# Shaping a minibinder against a Nannocystis DUF4168 protein

A tyrosine offers a binder two things at once: a flat aromatic face and a hydroxyl that can form hydrogen bonds. One sits in the helical site of our target, a DUF4168 domain-containing protein from Nannocystis, among nonpolar side chains and several acids.

Target sequence, possibly one domain of the protein: MFLALVVACGGSGGKVDQAVAIAKELREKPDEAEKILGAHQMTAEQWETLMYEIADDPAMAEQFEAGLQKK

Starting minibinder, 76 residues: SSFVERMIETVEKRRGPKADRLVKFVIILELDEEDREEAERELKEILEEYEDDKEKAIEKLIELLEKIEEILKKKQ

Predicted complex (target, then binder):
């Protein structure tokens, strides 16, 4: 039996890791924003909400910034 | 550029706490390394100068986002 429980603290890490991946794709192809967000099943409004959520949480903000600064 | 435009609208309407972090994310996401260094310096100056005036700081952050939008338009 495997546990499919999403851990809130680890879940915030996974959410931030997804945001980093999306952000890097947007940086490489800025003209394809809707296509990139759509591939991640996300609207522009949801992406903006996610950015505010990350900015509001010091731990998530630090993880996001660090992810973007790594090559 | 529509992402930066929507971000400007959101900051103007919500004026939420941590708008400075949102601006920093835009800087990291949208700008080249060279432009990023300059924009981060401007961000720091805004936060230091308007430390005691959050509403004025937000107005300056919006102005910075508008400058970033202009930079992106010239490169595209």
């Amino acid at each position: 039996m495997f546990l499919a429980l999403v851990v809130a603290c680890g879940g915030s890490g996974g959410k931030v890791d997804q945001a980093v991946a999306i952000a890097k794709e947007l940086r490489e192809k800025p003209d394809e924003a809707e296509k990139i967000l759509g591939a991640h099943q996300m609207t522009a409004e949801q992406w903006e909400t996610l950015m505010y959520e990350i900015a509001d949480d010091p731990a998530m903000a630090e993880q996001f910034e660090a992810g973007l600064q790594k090559k | 550029s529509s992402f930066v435009e929507r971000m400007i609208e959101t900051v103007e309407k919500r004026r939420g706490p941590k708008a400075d972090r949102l601006v920093k994310f835009v800087i990291i996401l949208e700008l080249d390394e060279e432009d990023r260094e300059e924009a981060e310096r401007e961000l720091k100056e805004i936060l230091e100068e308007y430390e005691d005036d959050k509403e004025k700081a937000i107005e300056k952050l919006i102005e910075l986002l508008e400058k970033i939008e202009e930079i992106l338009k010239k490169k595209q």

All structures and binding effects here are inferred by computation, not observed.

The binder's first helix faces the target's Glu48 and Tyr52, while its second runs from the target's Asp56 past Phe64 and Glu65 to Arg27. Every substitution is in the binder, and each variant is compared with the parent sequence, the best design up to that point.

## The first helix and the target's Glu65

Swap in Arg14Tyr and the binder is predicted to bind much like the parent sequence. Neither side chain keeps a lasting hold on the target, so the neutral result is unsurprising. Arg14 stays.

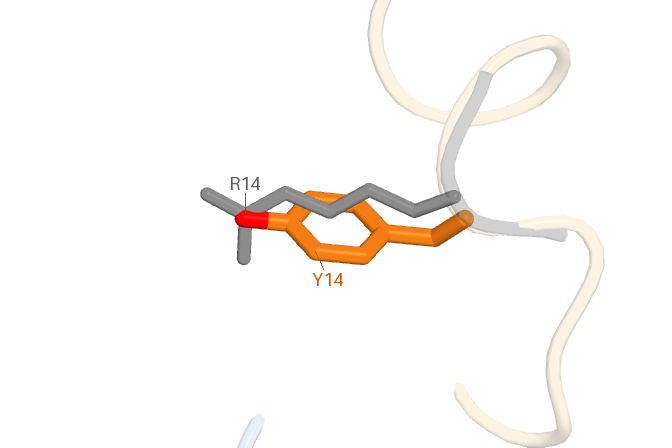
Arg14Tyr, with the old binder laid onto the new pose, the old side chain in gray and the new in orange; target residues, blue in other close-ups, are too distant to appear. Throughout, dashed lines are the polar contacts of just the one model drawn; some don't hold up in repeat predictions, and the text doesn't count them.

Once Phe3Leu and Ile28Met are introduced, predicted binding is neither tighter nor weaker. Leu3 rests against the target's Trp47, which Phe3 only grazes. Met28 retains the backbone hydrogen bond to the target's Arg27 and the contacts with Glu65 and Leu68. These nonpolar exchanges seem tolerated, but neither is kept.

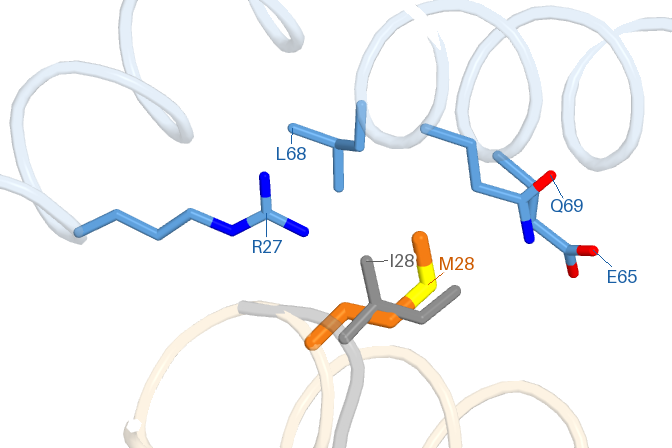
Ile28Met beside the target's Arg27, Glu65, Leu68 and Gln69.

With Phe3Ile and Lys24Leu, predicted binding goes down. The complex cannot be modelled reliably, so the new contacts are unknown. Leucine cannot reproduce Lys24's salt bridge to the target's Glu65, though Ile3 may share the blame. The parent sequence stands.

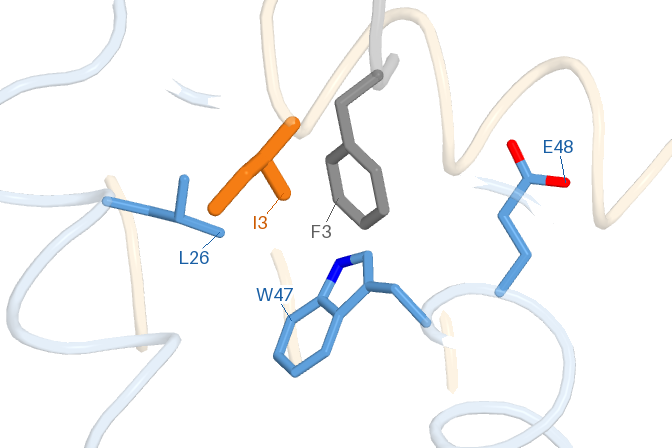
Phe3Ile near the target's Leu26, Trp47 and Glu48.

## Along the second helix

For Phe3Arg, Pro17Leu and Leu29Ala, the predicted direction of binding is downward, and again no dependable pose emerges. Arginine brings charge near the target's Trp47, and alanine shortens a side chain that touches its Ala23. Either could hurt, as could replacing Pro17, which has no lasting target contact. All are discarded.

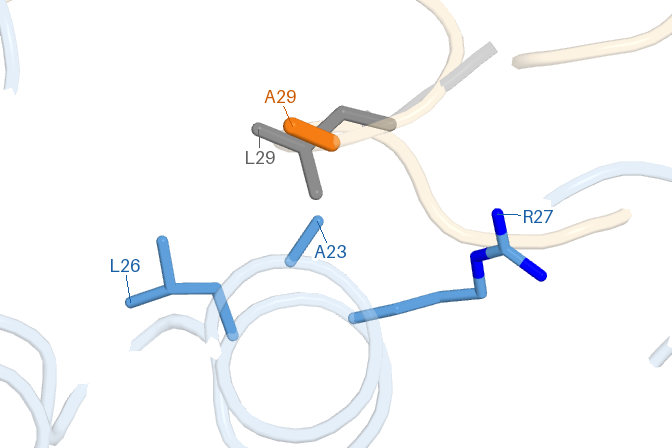
Leu29Ala near the target's Ala23, Leu26 and Arg27.

Lys18Arg with Leu29Ile is likely, by prediction, to benefit binding. Arg18 preserves the contacts with the target's Ala55 and Asp56 and adds a salt bridge to the latter. Ile29 still touches the target's Ala23 and now reaches Phe64, while the binder's Phe3, Met7 and Arg21 also gain contacts. Charge pairing and fuller packing may both help, and both substitutions enter the parent sequence.

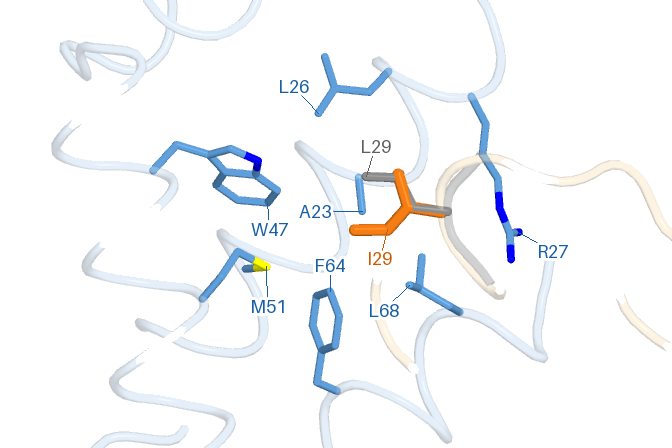
Leu29Ile among the target's Ala23, Leu26, Arg27, Trp47, Met51, Phe64 and Leu68.

Ile28Leu alone is a predicted improvement. Leucine maintains the backbone hydrogen bond to the target's Arg27 and lies against Glu65 and Leu68, but loses isoleucine's contact with Phe64. The contacts do not explain the gain, although leucine generally suits a helix better than a residue branched at the beta carbon. Leu28 is carried forward.

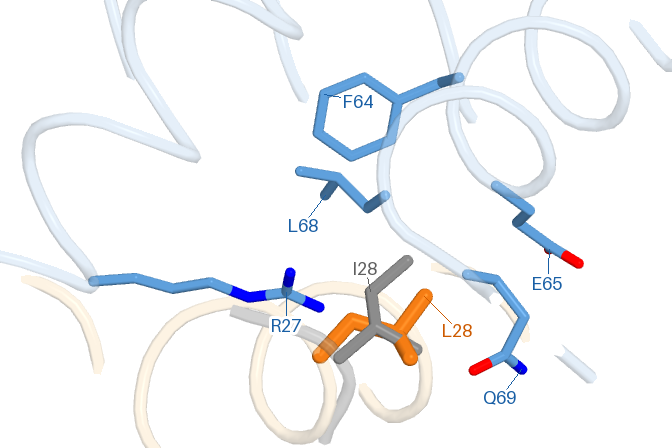
Ile28Leu with the target's Arg27, Phe64, Glu65, Leu68 and Gln69.

Put in Leu28Val and the binder ends up much weaker in the prediction, with no trustworthy pose. Isoleucine, methionine and leucine are all accommodated here, which suggests that valine is too short to cover the target's Glu65 and Leu68. Leucine remains.

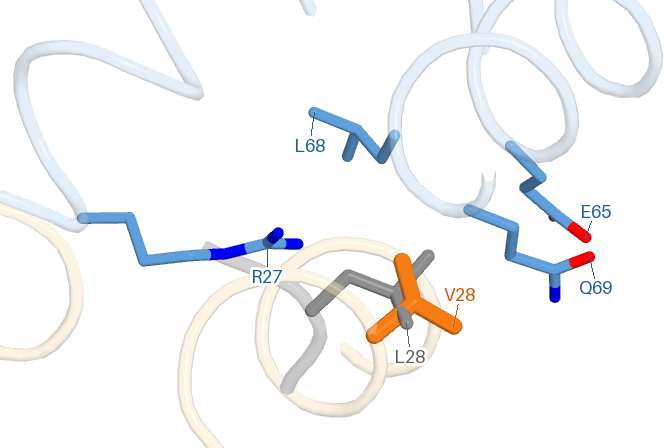
Leu28Val near the target's Arg27, Glu65, Leu68 and Gln69.

Once Leu22Trp and Glu40Ser are introduced, the binder is expected to bind more weakly. Trp22 still meets the target's Met51 and Tyr52 but loses Ala55, and the binder's Phe3 shifts from the target's Met51 to Ala33. The large ring may disturb the fit, although Ser40 also gives up a faint contact with the target's Gln69. Neither is retained.

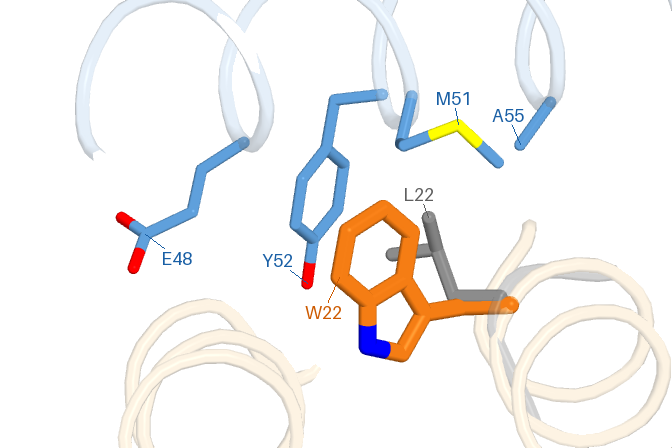
Leu22Trp with the target's Glu48, Met51, Tyr52 and Ala55.

## The face from Tyr52 to Phe64

With Arg14Tyr and Ile62Val, predicted binding goes up. In this parent sequence Arg14 touches the target's Tyr52, whereas Tyr14 does not, and position 62 in the fourth helix stays clear of the target. The contacts offer no explanation. Arg14Tyr was neutral in an earlier background, so the gain could reflect Val62, the new context or both. Both are adopted.

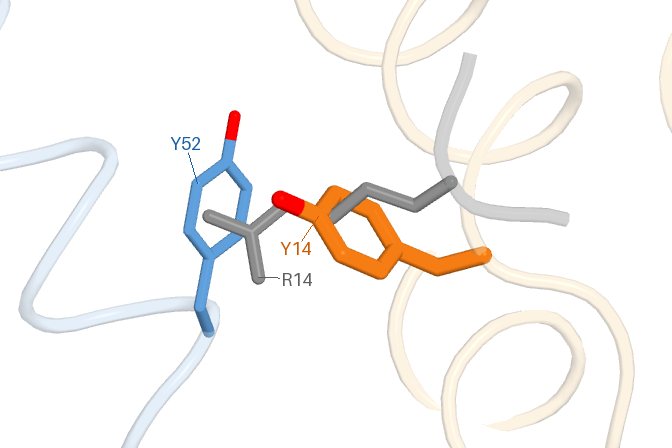
Arg14Tyr beside the target's Tyr52.

For Phe3Met and Phe25Tyr, the computed trend in binding is downward. Met3 preserves the contact with the target's Trp47. Tyr25 still meets the target's Ile54, Ala55, Phe64 and Glu65 but loses Ala61, and the binder's Arg21, Leu28 and Ile29 shed contacts too. The added hydroxyl may fit this largely nonpolar pocket poorly, though it is not tested alone. Both phenylalanines stay.

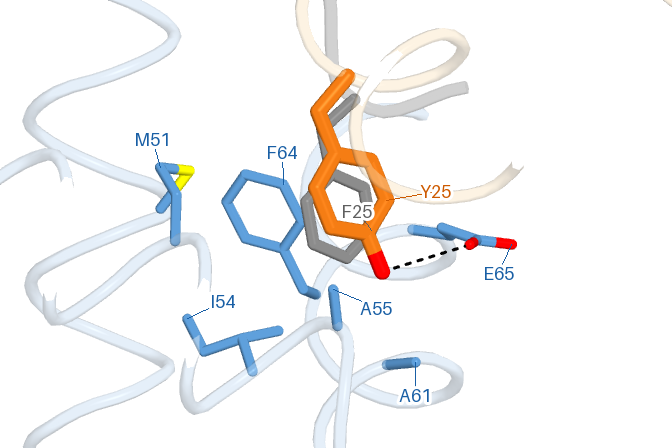
Phe25Tyr among the target's Met51, Ile54, Ala55, Ala61, Phe64 and Glu65.

Together, Phe3Ile, Arg18Ile and Leu28Glu are predicted to be strongly detrimental to binding. Ile3 still touches the target's Trp47, but Ile18 loses Tyr52 and the salt bridge to Asp56. Glu28 retains only the backbone hydrogen bond to the target's Arg27, placing an acid where leucine lay against Glu65 and Leu68. Lost charge pairing and lost packing plausibly add up, and the variant is dropped.

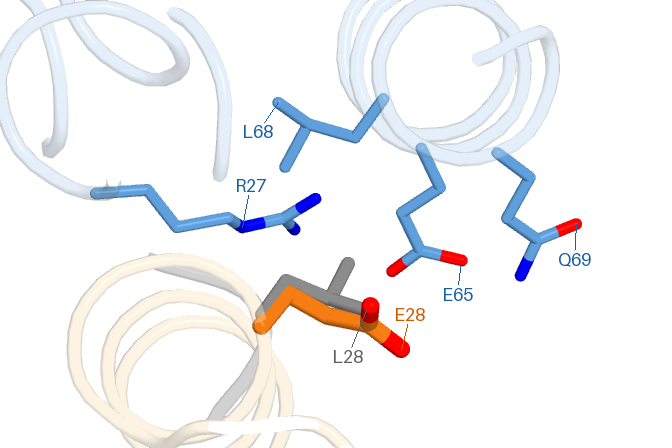
Leu28Glu near the target's Arg27, Glu65, Leu68 and Gln69.

Thr10Ala with Glu49Lys amounts to a predicted improvement. Ala10 stays against the target's Tyr52 while giving up threonine's hydrogen bonds to Glu48 and Tyr52, so those bonds appear dispensable. Alanine favors helices, and Lys49, though it makes no lasting target contact, makes the binder less negative toward an acidic partner. Either could contribute, and both are kept.

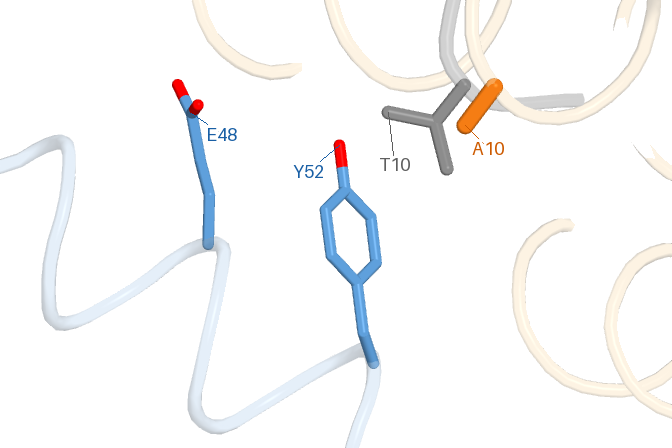
Thr10Ala beside the target's Glu48 and Tyr52.

Swap in Arg21Phe and Lys24Ser and the binder comes out far weaker in the prediction, with its placement uncertain. In the parent sequence, Arg21 hydrogen-bonds to the backbone of the target's Ala55 and leans on Pro58 and Ala61, while Lys24 pairs with Glu65. Phenylalanine cannot donate that bond and serine has no charge, which may explain the loss. Both basic residues remain.

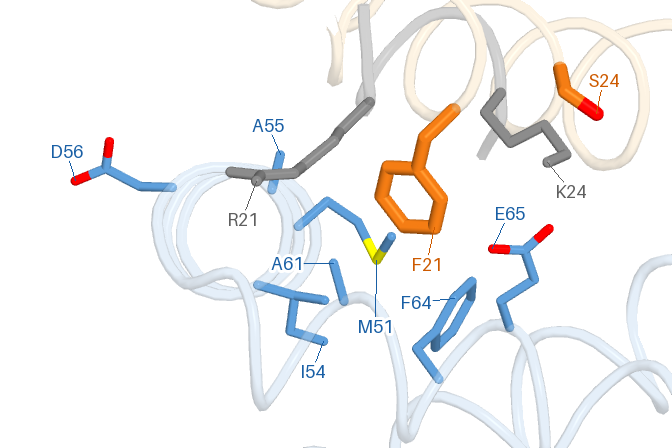
Arg21Phe and Lys24Ser with the target's Met51, Ile54, Ala55, Asp56, Ala61, Phe64 and Glu65.

## Behind the interface and along its acidic edge

Once Val26Ile is introduced, modelled binding becomes much weaker. Neither residue engages the target, yet the binder's Leu22 loses its contact with the target's Met51. Perhaps the extra carbon crowds the binder's interior and shifts the second helix. Val26 is retained.

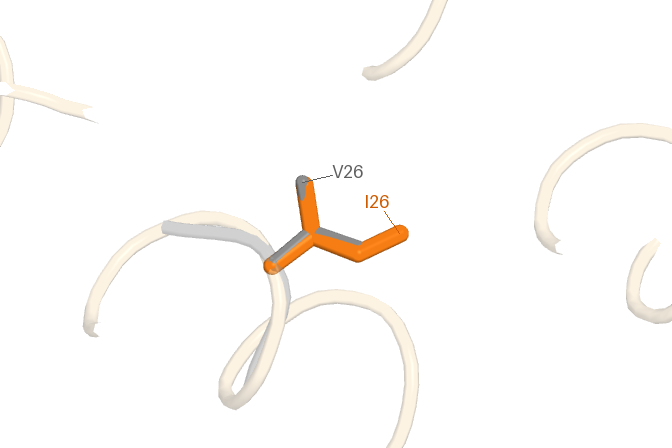
Val26Ile, with no target residue close enough to be drawn.

With Arg6Lys, Arg18Lys and Asp52Glu, predicted binding rises. Lys6 touches the target's Glu48 without arginine's salt bridge. Lys18 holds the bridge to the target's Asp56 and the contact with Tyr52, adding Ala55 and Asp56 to its packing. The binder's Glu52, in a loop, is away from the interface, while its Tyr14 now meets the target's Tyr52. Closer packing around that ring may be responsible, but no substitution can be credited alone. All three are carried forward.

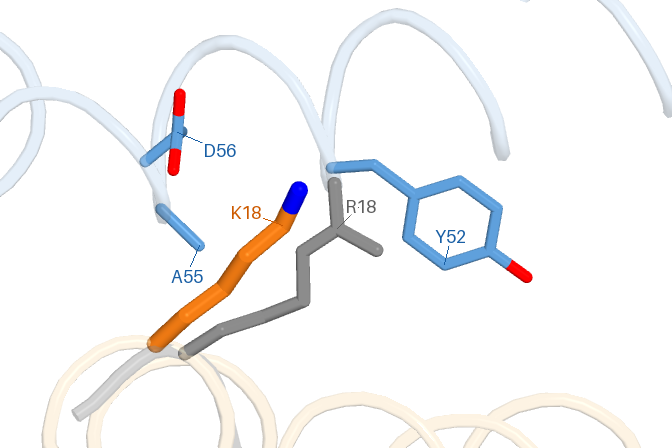
Arg18Lys with the target's Tyr52, Ala55 and Asp56.

For Tyr14Lys, Glu30Leu and Leu61Met, predicted binding points sharply downward. Lys14 loses the target's Tyr52, and the binder's Lys18 comes away from Tyr52 and Asp56, although Lys24 regains a salt bridge to Glu65. Binder positions 30 and 61 make no lasting target contact but might alter the fold, so the cause remains open. The parent sequence is unchanged.

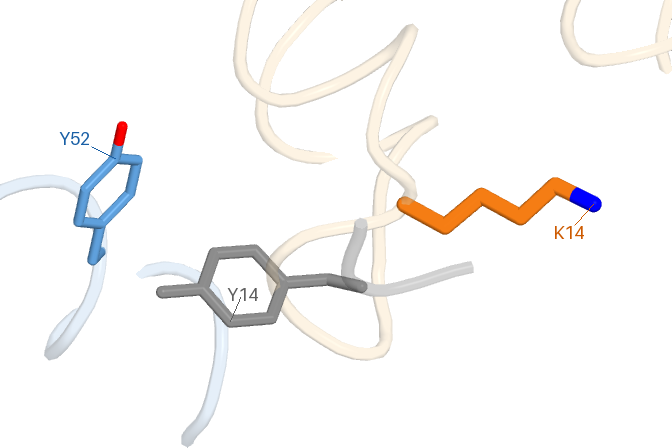
Tyr14Lys beside the target's Tyr52.

## What the target wants

The best design is the variant that introduced Arg6Lys, Arg18Lys and Asp52Glu. It is predicted to bind far better than the start, with a confidently modelled interface.

Final sequence: SSFVEKMIEAVEKYRGPKADRLVKFVILIELDEEDREEAERELKEILEKYEEDKEKAIEKLVELLEKIEEILKKKQ

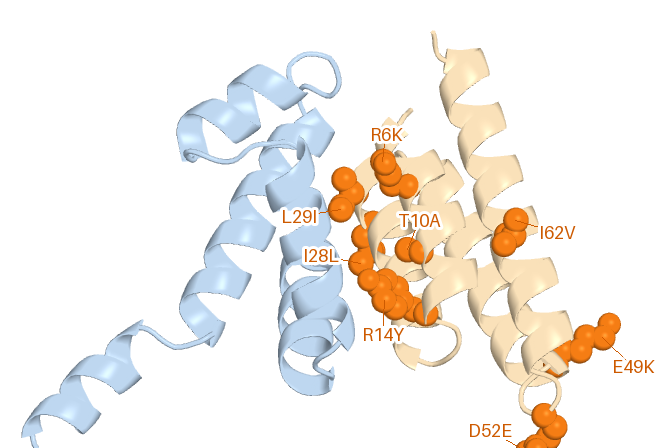
The final complex, with the target pale blue, the binder pale orange and side chains that differ from the start as orange spheres.

The predictions favor a nonpolar center on the second helix: Leu22 against the target's Met51 and Tyr52, Phe25 in the pocket around Ile54, Ala61 and Phe64, Leu28 over Glu65 and Leu68, and Ile29 against Phe64. From the first helix, Phe3 covers the target's Trp47 and Met51, while Met7, Ala10 and Tyr14 gather around Tyr52.

At the edges they favor long basic side chains: lysine or arginine at binder position 18 for the target's Asp56, Arg21 for the Ala55 backbone, and Lys24 beside Glu65. A salt bridge from position 6 appears optional.

The clearest things to avoid are valine at binder position 28 and isoleucine at 26, each very costly alone in the predictions. Combined substitutions also argue, less firmly, against an acid at 28, bulkier rings at 22 and 25, and uncharged residues at 18, 21 and 24.